Engineer: The target is a MoaD/ThiS family protein from Lactobacillaceae: MVTVQLRGIAEGRLGVNHIAYDLRLGSKVKDMIKKVVSLDEDLKHNIFNTTLNEPRKLCRVLVNGELAQFNQTLKTTDSVALVGVVTCDG

The starting binder is a nanobody: DVQLVESGGGLVQPGGSLRLSCAASESDFSINNWAWYRQGPGEQRELVAVIFSDGVLGYADSVKGRFTISRDNAKNMVYLLMSNLRPEDTAVYYCNRYHAGPWGQGTQVTVSS

The two are predicted to dock like this:
């Protein structure tokens, strides 16, 4: 399990600030993003289904305080935050 | 149709523990996401915990590390284990499918000396 902090639209739509993500479901950052977006149909529609079949380029994940690549592998010791899923410019 | 019966609330001292139960009568229990909400006196209802059908758990900052949500797909039950309770946890607690209504009667939790 890794704890993922939720900020921005993900926090607002899901209503929770933290999730426990099981790395056995996929250890890549993109796997975690895909899971988080699937947790709420409104979040999914706002991020994927109206425009793209994949995470938008503005979907940002910080791992240990640094911007992570989508193919980066997560470890249980990582500090992970999902931020900037939707830009403040709308 | 979803029928929801919350139970397990009561009066407890600060620092105490309670386990809330939610019996959900529906055939699609295992594919649904389930959540606990609470509404304190004069406050809006807030989401405190969610358990997703694939096993992902989510919590509000106010309860992280103290509350644990779980489910039993064989019994169509959702649980909320509350530990290290504080007076601000006093509320009526409701279970429901995640982002769904209608609401049941809830179960009252009162944390007081």

Where do they meet?

Analyst: The site includes the target's N17 to Y21 strand and helical residues L14, K35 and L39. Binder CDR2 residues L57 and Y59 hydrogen-bond to that strand, backbone to backbone, while F52 and V56 lie against target L39. Numbering runs sequentially along each chain, without an antibody scheme. All structures and binding effects here are computed, not measured.

Engineer: What does F52->P in CDR2 do?

Analyst: Predicted affinity decreases. The phenylalanine rests on target L39, whereas the mutant has no reliable pose. Proline may sacrifice that contact and constrain the loop.

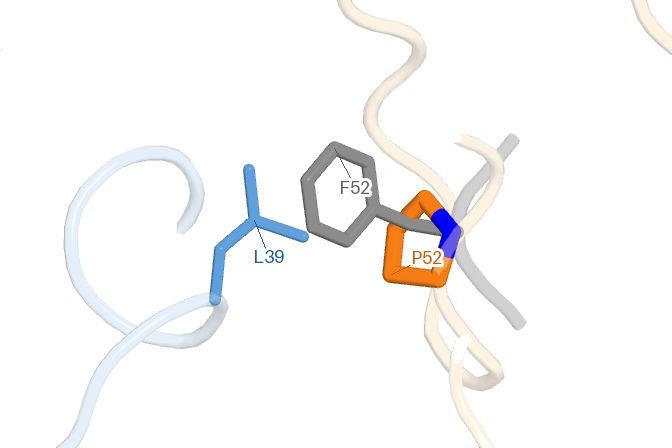
F52->P near target L39, with the old side chain gray, the new one orange and target residues blue. Dashes in these pictures mark polar contacts in a single prediction; some don't hold up in repeat predictions, and the text doesn't count them.

Engineer: And F52->L/G58->V, both in CDR2?

Analyst: The pair lowers predicted affinity. Originally, binder F52 meets target L39 and binder G58 grazes target V16, H18 and I19. The mutant's placement is uncertain, and this comparison cannot separate the mutations.

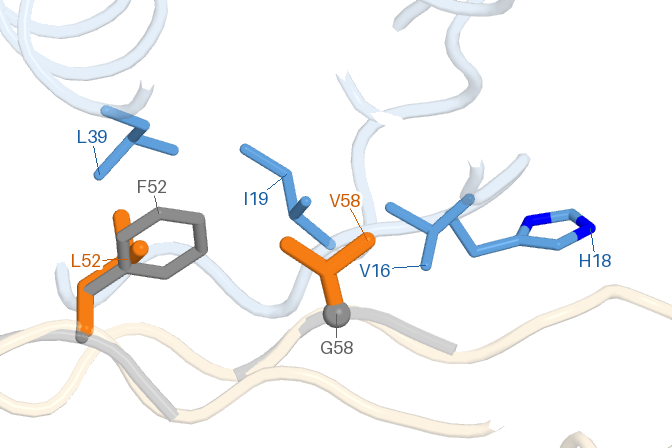
F52->L/G58->V laid onto the earlier pose, with target V16, H18, I19 and L39.

Engineer: What about F52->L alone?

Analyst: Predicted affinity decreases here too. Leucine stays hydrophobic but apparently cannot replace the ring against target L39, though no dependable pose shows why.

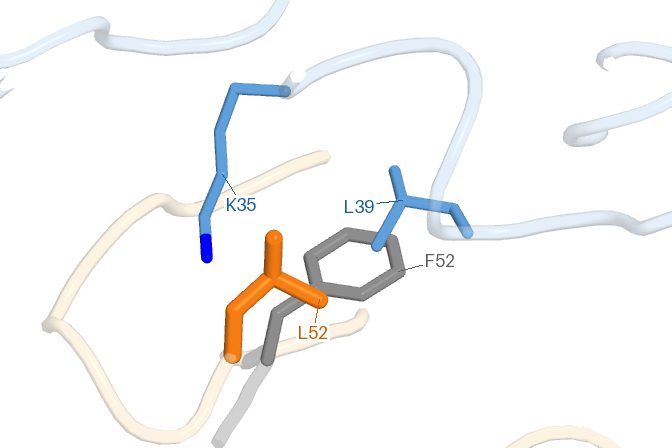
F52->L with target K35 and L39.

Engineer: How does D54->S in CDR2 fare?

Analyst: Predicted affinity is essentially unchanged, so the start remains the working design. A salt bridge to target K35 gives way to glancing contacts with L25, K35 and L39, suggesting that the bridge is dispensable in this setting.

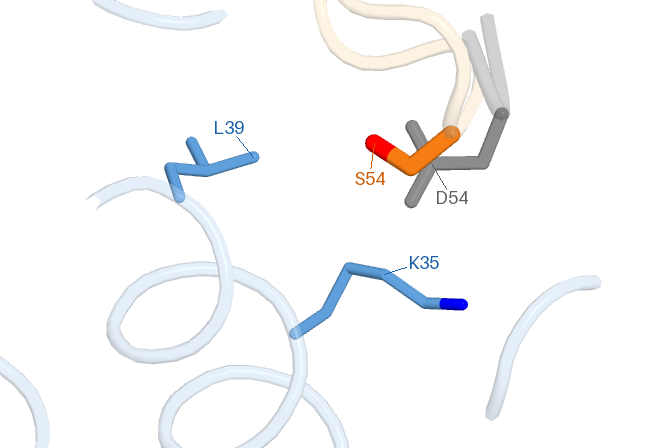
D54->S with target K35 and L39.

Engineer: What happens with F52->R?

Analyst: It decreases predicted affinity, and the binder cannot be placed with confidence. A long, charged side chain may be a poor partner for target L39, which the phenylalanine covers.

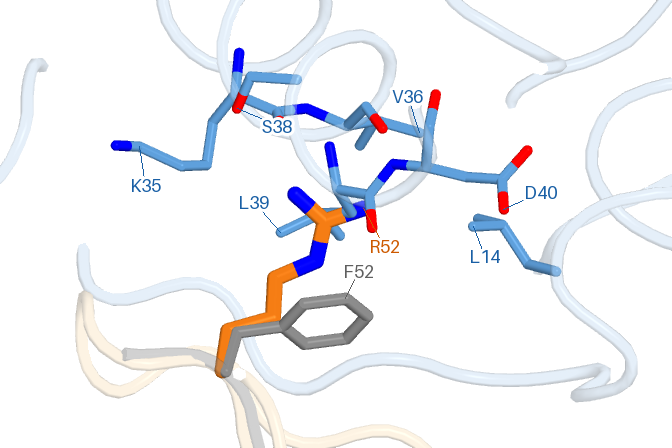
F52->R laid onto the earlier pose, with target L14, K35, V36, S38, L39 and D40.

Engineer: And G58->A?

Analyst: Predicted affinity falls. Glycine sits close to target V16, H18 and I19, so even a methyl group might crowd the paired backbones. Without a trustworthy mutant pose, that remains an inference.

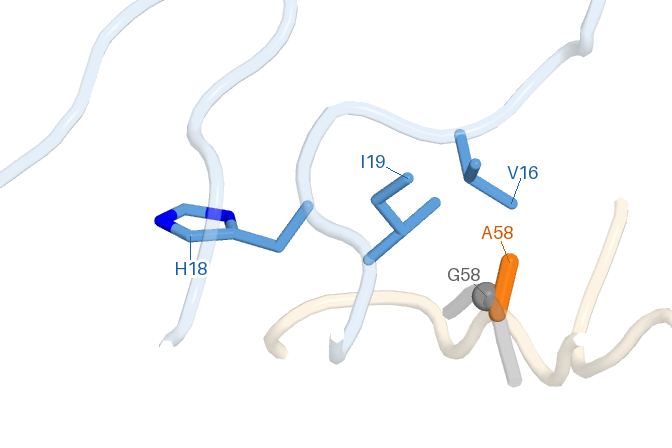
G58->A with target V16, H18 and I19.

Engineer: What does V56->Y in CDR2 give?

Analyst: A decrease in predicted affinity. Valine nestles among target I19, K35 and L39, where tyrosine may be too large, although its own contacts are unresolved.

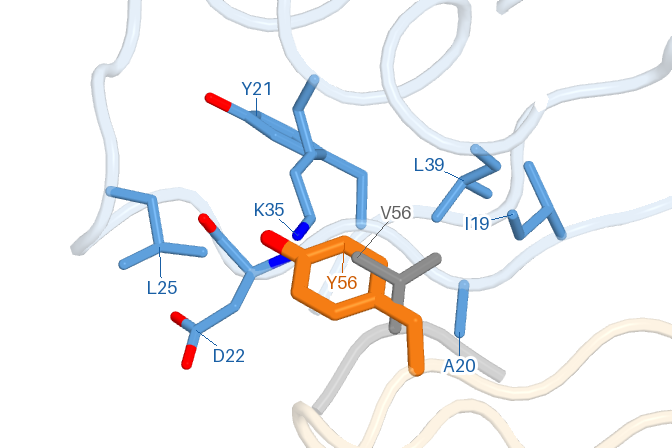
V56->Y with target I19, A20, Y21, D22, L25, K35 and L39.

Engineer: How about F52->N?

Analyst: Predicted affinity increases, and this mutant becomes the working design. Asparagine keeps contact with target L39 and adds a hydrogen bond to S38. Binder L57 also gains packing against target A20, and binder Y98 against target L39. A compact amide seems to suit this partly polar spot better than phenylalanine, proline, leucine or arginine.

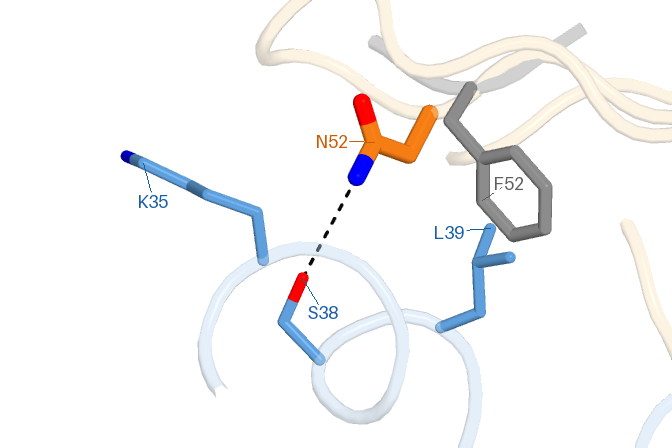
F52->N with target K35, S38 and L39.

Engineer: From there, what does N33->L in CDR1 do?

Analyst: Predicted affinity decreases sharply, with no credible pose. The asparagine only brushes target L39, so its contacts do not explain a loss this large. Its polar group may help support the binding loops.

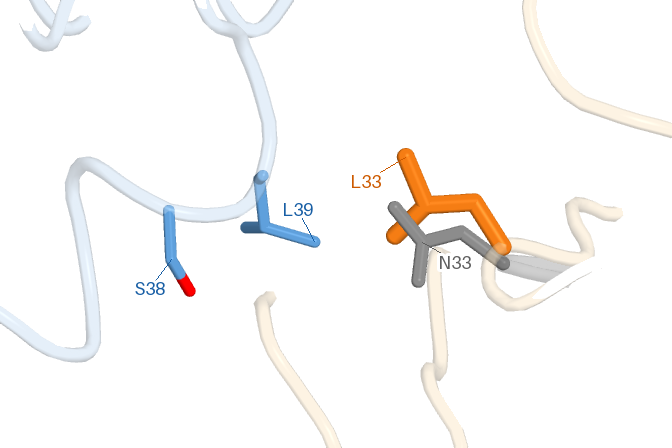
N33->L laid onto the earlier pose, with target S38 and L39.

Engineer: And L57->W/G58->L?

Analyst: Together they greatly reduce predicted affinity. Binder L57 lies against target A20 and bonds to its backbone, with binder G58 close to the same strand. Added bulk could disrupt that pairing, but the new arrangement is unclear and neither mutation can be singled out.

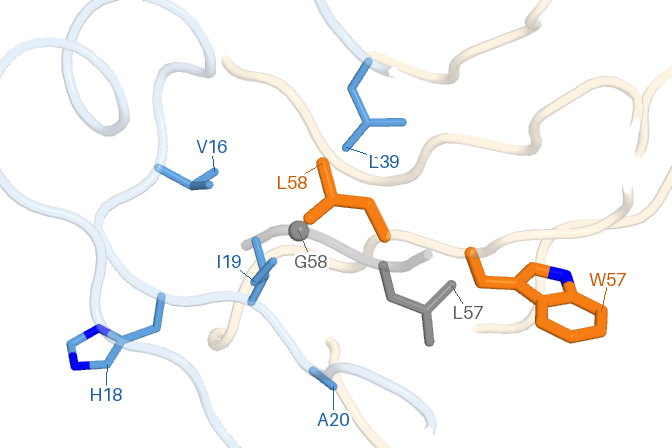
L57->W/G58->L with target V16, H18, I19, A20 and L39.

Engineer: What about G58->Y by itself?

Analyst: Predicted affinity drops steeply. Glycine's light contact with target V16, H18 and I19 is replaced by no convincing pose. Every mutant with a side chain here fares worse, consistent with a shortage of room.

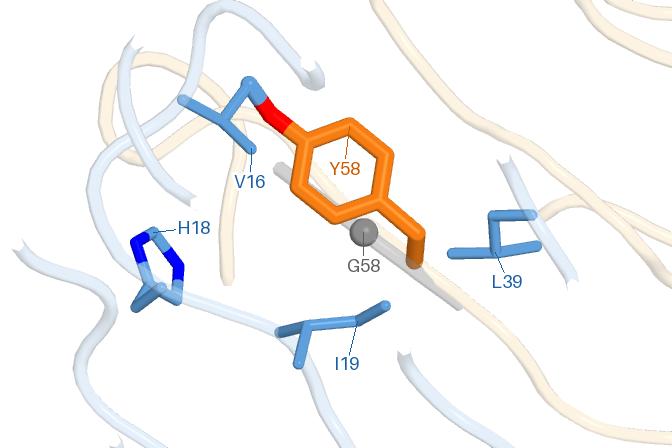
G58->Y with target V16, H18, I19 and L39.

Engineer: How does D54->N compare?

Analyst: The decrease in predicted affinity is large. Neutral asparagine cannot keep the salt bridge to target K35, and the binding geometry becomes uncertain. Yet serine is tolerated in the starting design, so charge loss alone is an incomplete explanation. The different residue at binder position 52 may matter.

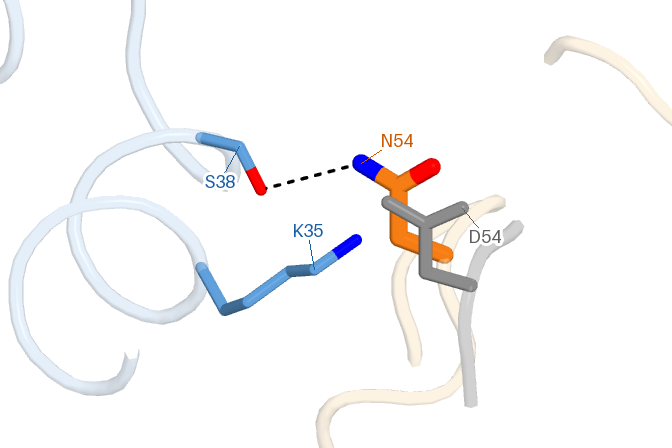
D54->N with target K35 and S38.

Engineer: And L57->Q?

Analyst: It increases predicted affinity and joins N52 in the working design. Glutamine preserves both the backbone hydrogen bonding and the packing with target A20. Elsewhere, binder N52 gains a hydrogen bond to the backbone of target K35, while binder D61 loses its packing against target N17. The benefit may therefore come from a small shift in the loop.

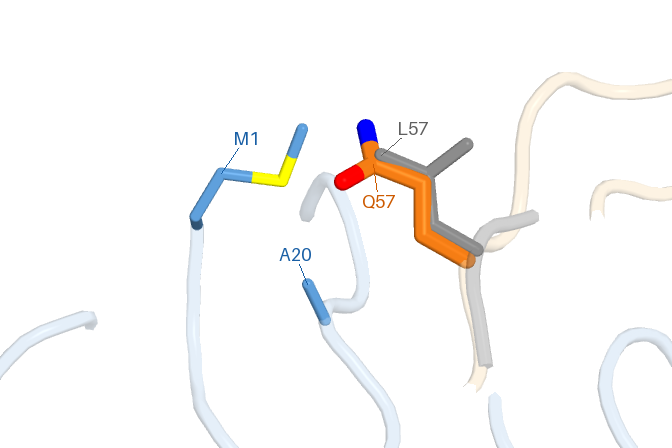
L57->Q with target M1 and A20.

Engineer: What does D54->Y/Y98->K do, spanning CDR2 and CDR3?

Analyst: Predicted affinity increases, and both mutations enter the working design. At binder position 54, tyrosine still leans on target K35 but gives up the salt bridge and the L25 contact. At position 98, lysine forms a salt bridge with target D40, replacing tyrosine's hydrogen bond to the L14 backbone and its packing against L14 and L39.

Binder V56 also picks up target V36 and L39, while binder V50 leaves target V16. The new charge pair and the packing along the helix plausibly outweigh the losses, but neither mutation can take the credit alone.

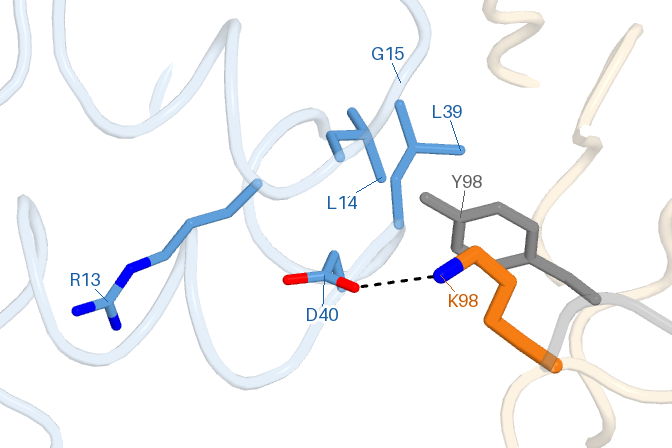
Y98->K with target R13, L14, G15, L39 and D40.

Engineer: What about Y54->L/Y59->N?

Analyst: Predicted affinity decreases greatly, leaving no well-defined pose. In the working design, binder Y54 rests on target K35, and binder Y59 pairs with the backbone of target N17 and H18. Asparagine could make the same backbone bonds, so either lost ring may help position the binder.

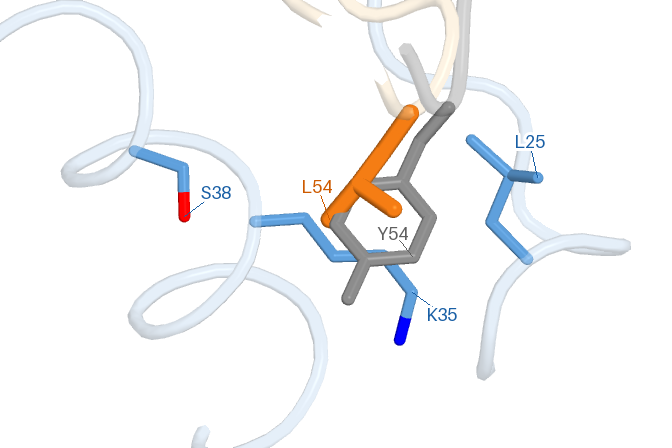
Y54->L with target L25, K35 and S38.

Engineer: And N52->F/Y54->K?

Analyst: This pair brings a large decrease in predicted affinity. Phenylalanine contacts target L14 and L39 but cannot make asparagine's hydrogen bonds to S38 and the K35 backbone. Lysine lies against target S38 and L39 instead of K35, perhaps repelled by the like charge.

Binder N33 also loses the hydrogen bonds it makes in the working design to the backbone of target S38 and L39, and binder L47 loses target V16. New packing of binder V50, V56 and D61 against target V16, I19 and N17, respectively, apparently fails to compensate. The two mutations' effects cannot be separated.

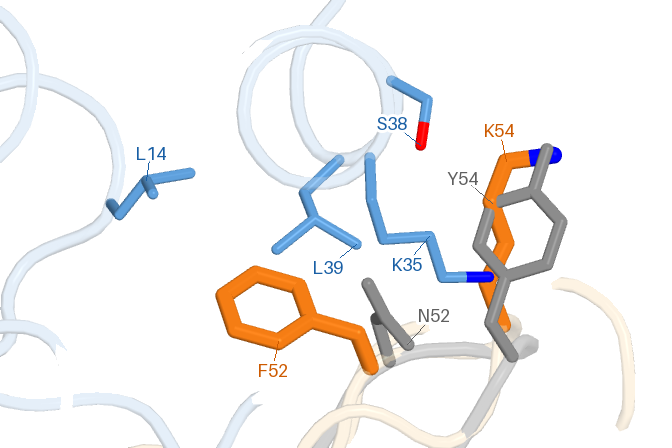
N52->F/Y54->K with target L14, K35, S38 and L39, the old binder laid onto the new pose.

Engineer: Which design is best overall?

Analyst: The one carrying F52->N/D54->Y/L57->Q/Y98->K. Its predicted affinity is far higher than the start's, with moderate confidence in the modelled interface.

Its sequence is: DVQLVESGGGLVQPGGSLRLSCAASESDFSINNWAWYRQGPGEQRELVAVINSYGVQGYADSVKGRFTISRDNAKNMVYLLMSNLRPEDTAVYYCNRKHAGPWGQGTQVTVSS

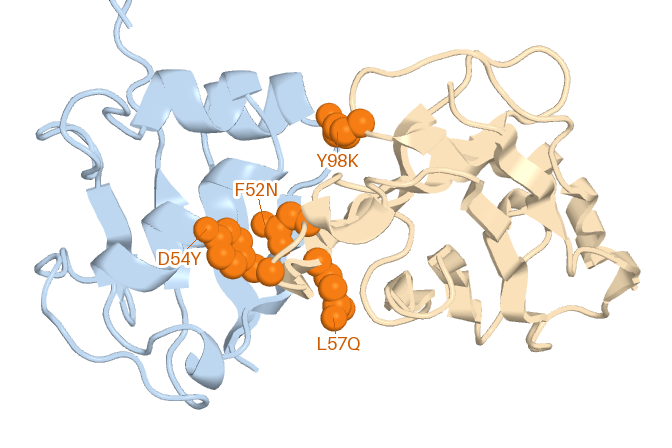
The whole final complex, with the target pale blue, the binder pale orange and side chains that differ from the start as orange spheres.

Engineer: So what does this target want from a binder?

Analyst: Along the target strand, the predictions favor backbone pairing from binder positions 57 and 59 to target A20, N17 and H18, with glutamine at 57, glycine at 58 and tyrosine retained at 59. Binder framework residues L47, D61 and K64 add contacts at target V16 and H18.

At the helix, they favor compact amides at binder positions 33 and 52, hydrogen-bonding around target S38, and a small hydrophobic valine at 56 against target Y21, K35, V36 and L39. Tyrosine at 54 on target K35 and lysine at 98 opposite target D40 are favored as a pair.

They disfavor larger residues at 58, tyrosine at 56, leucine at 33 and asparagine at 54, as well as hydrophobic or long, charged side chains at 52.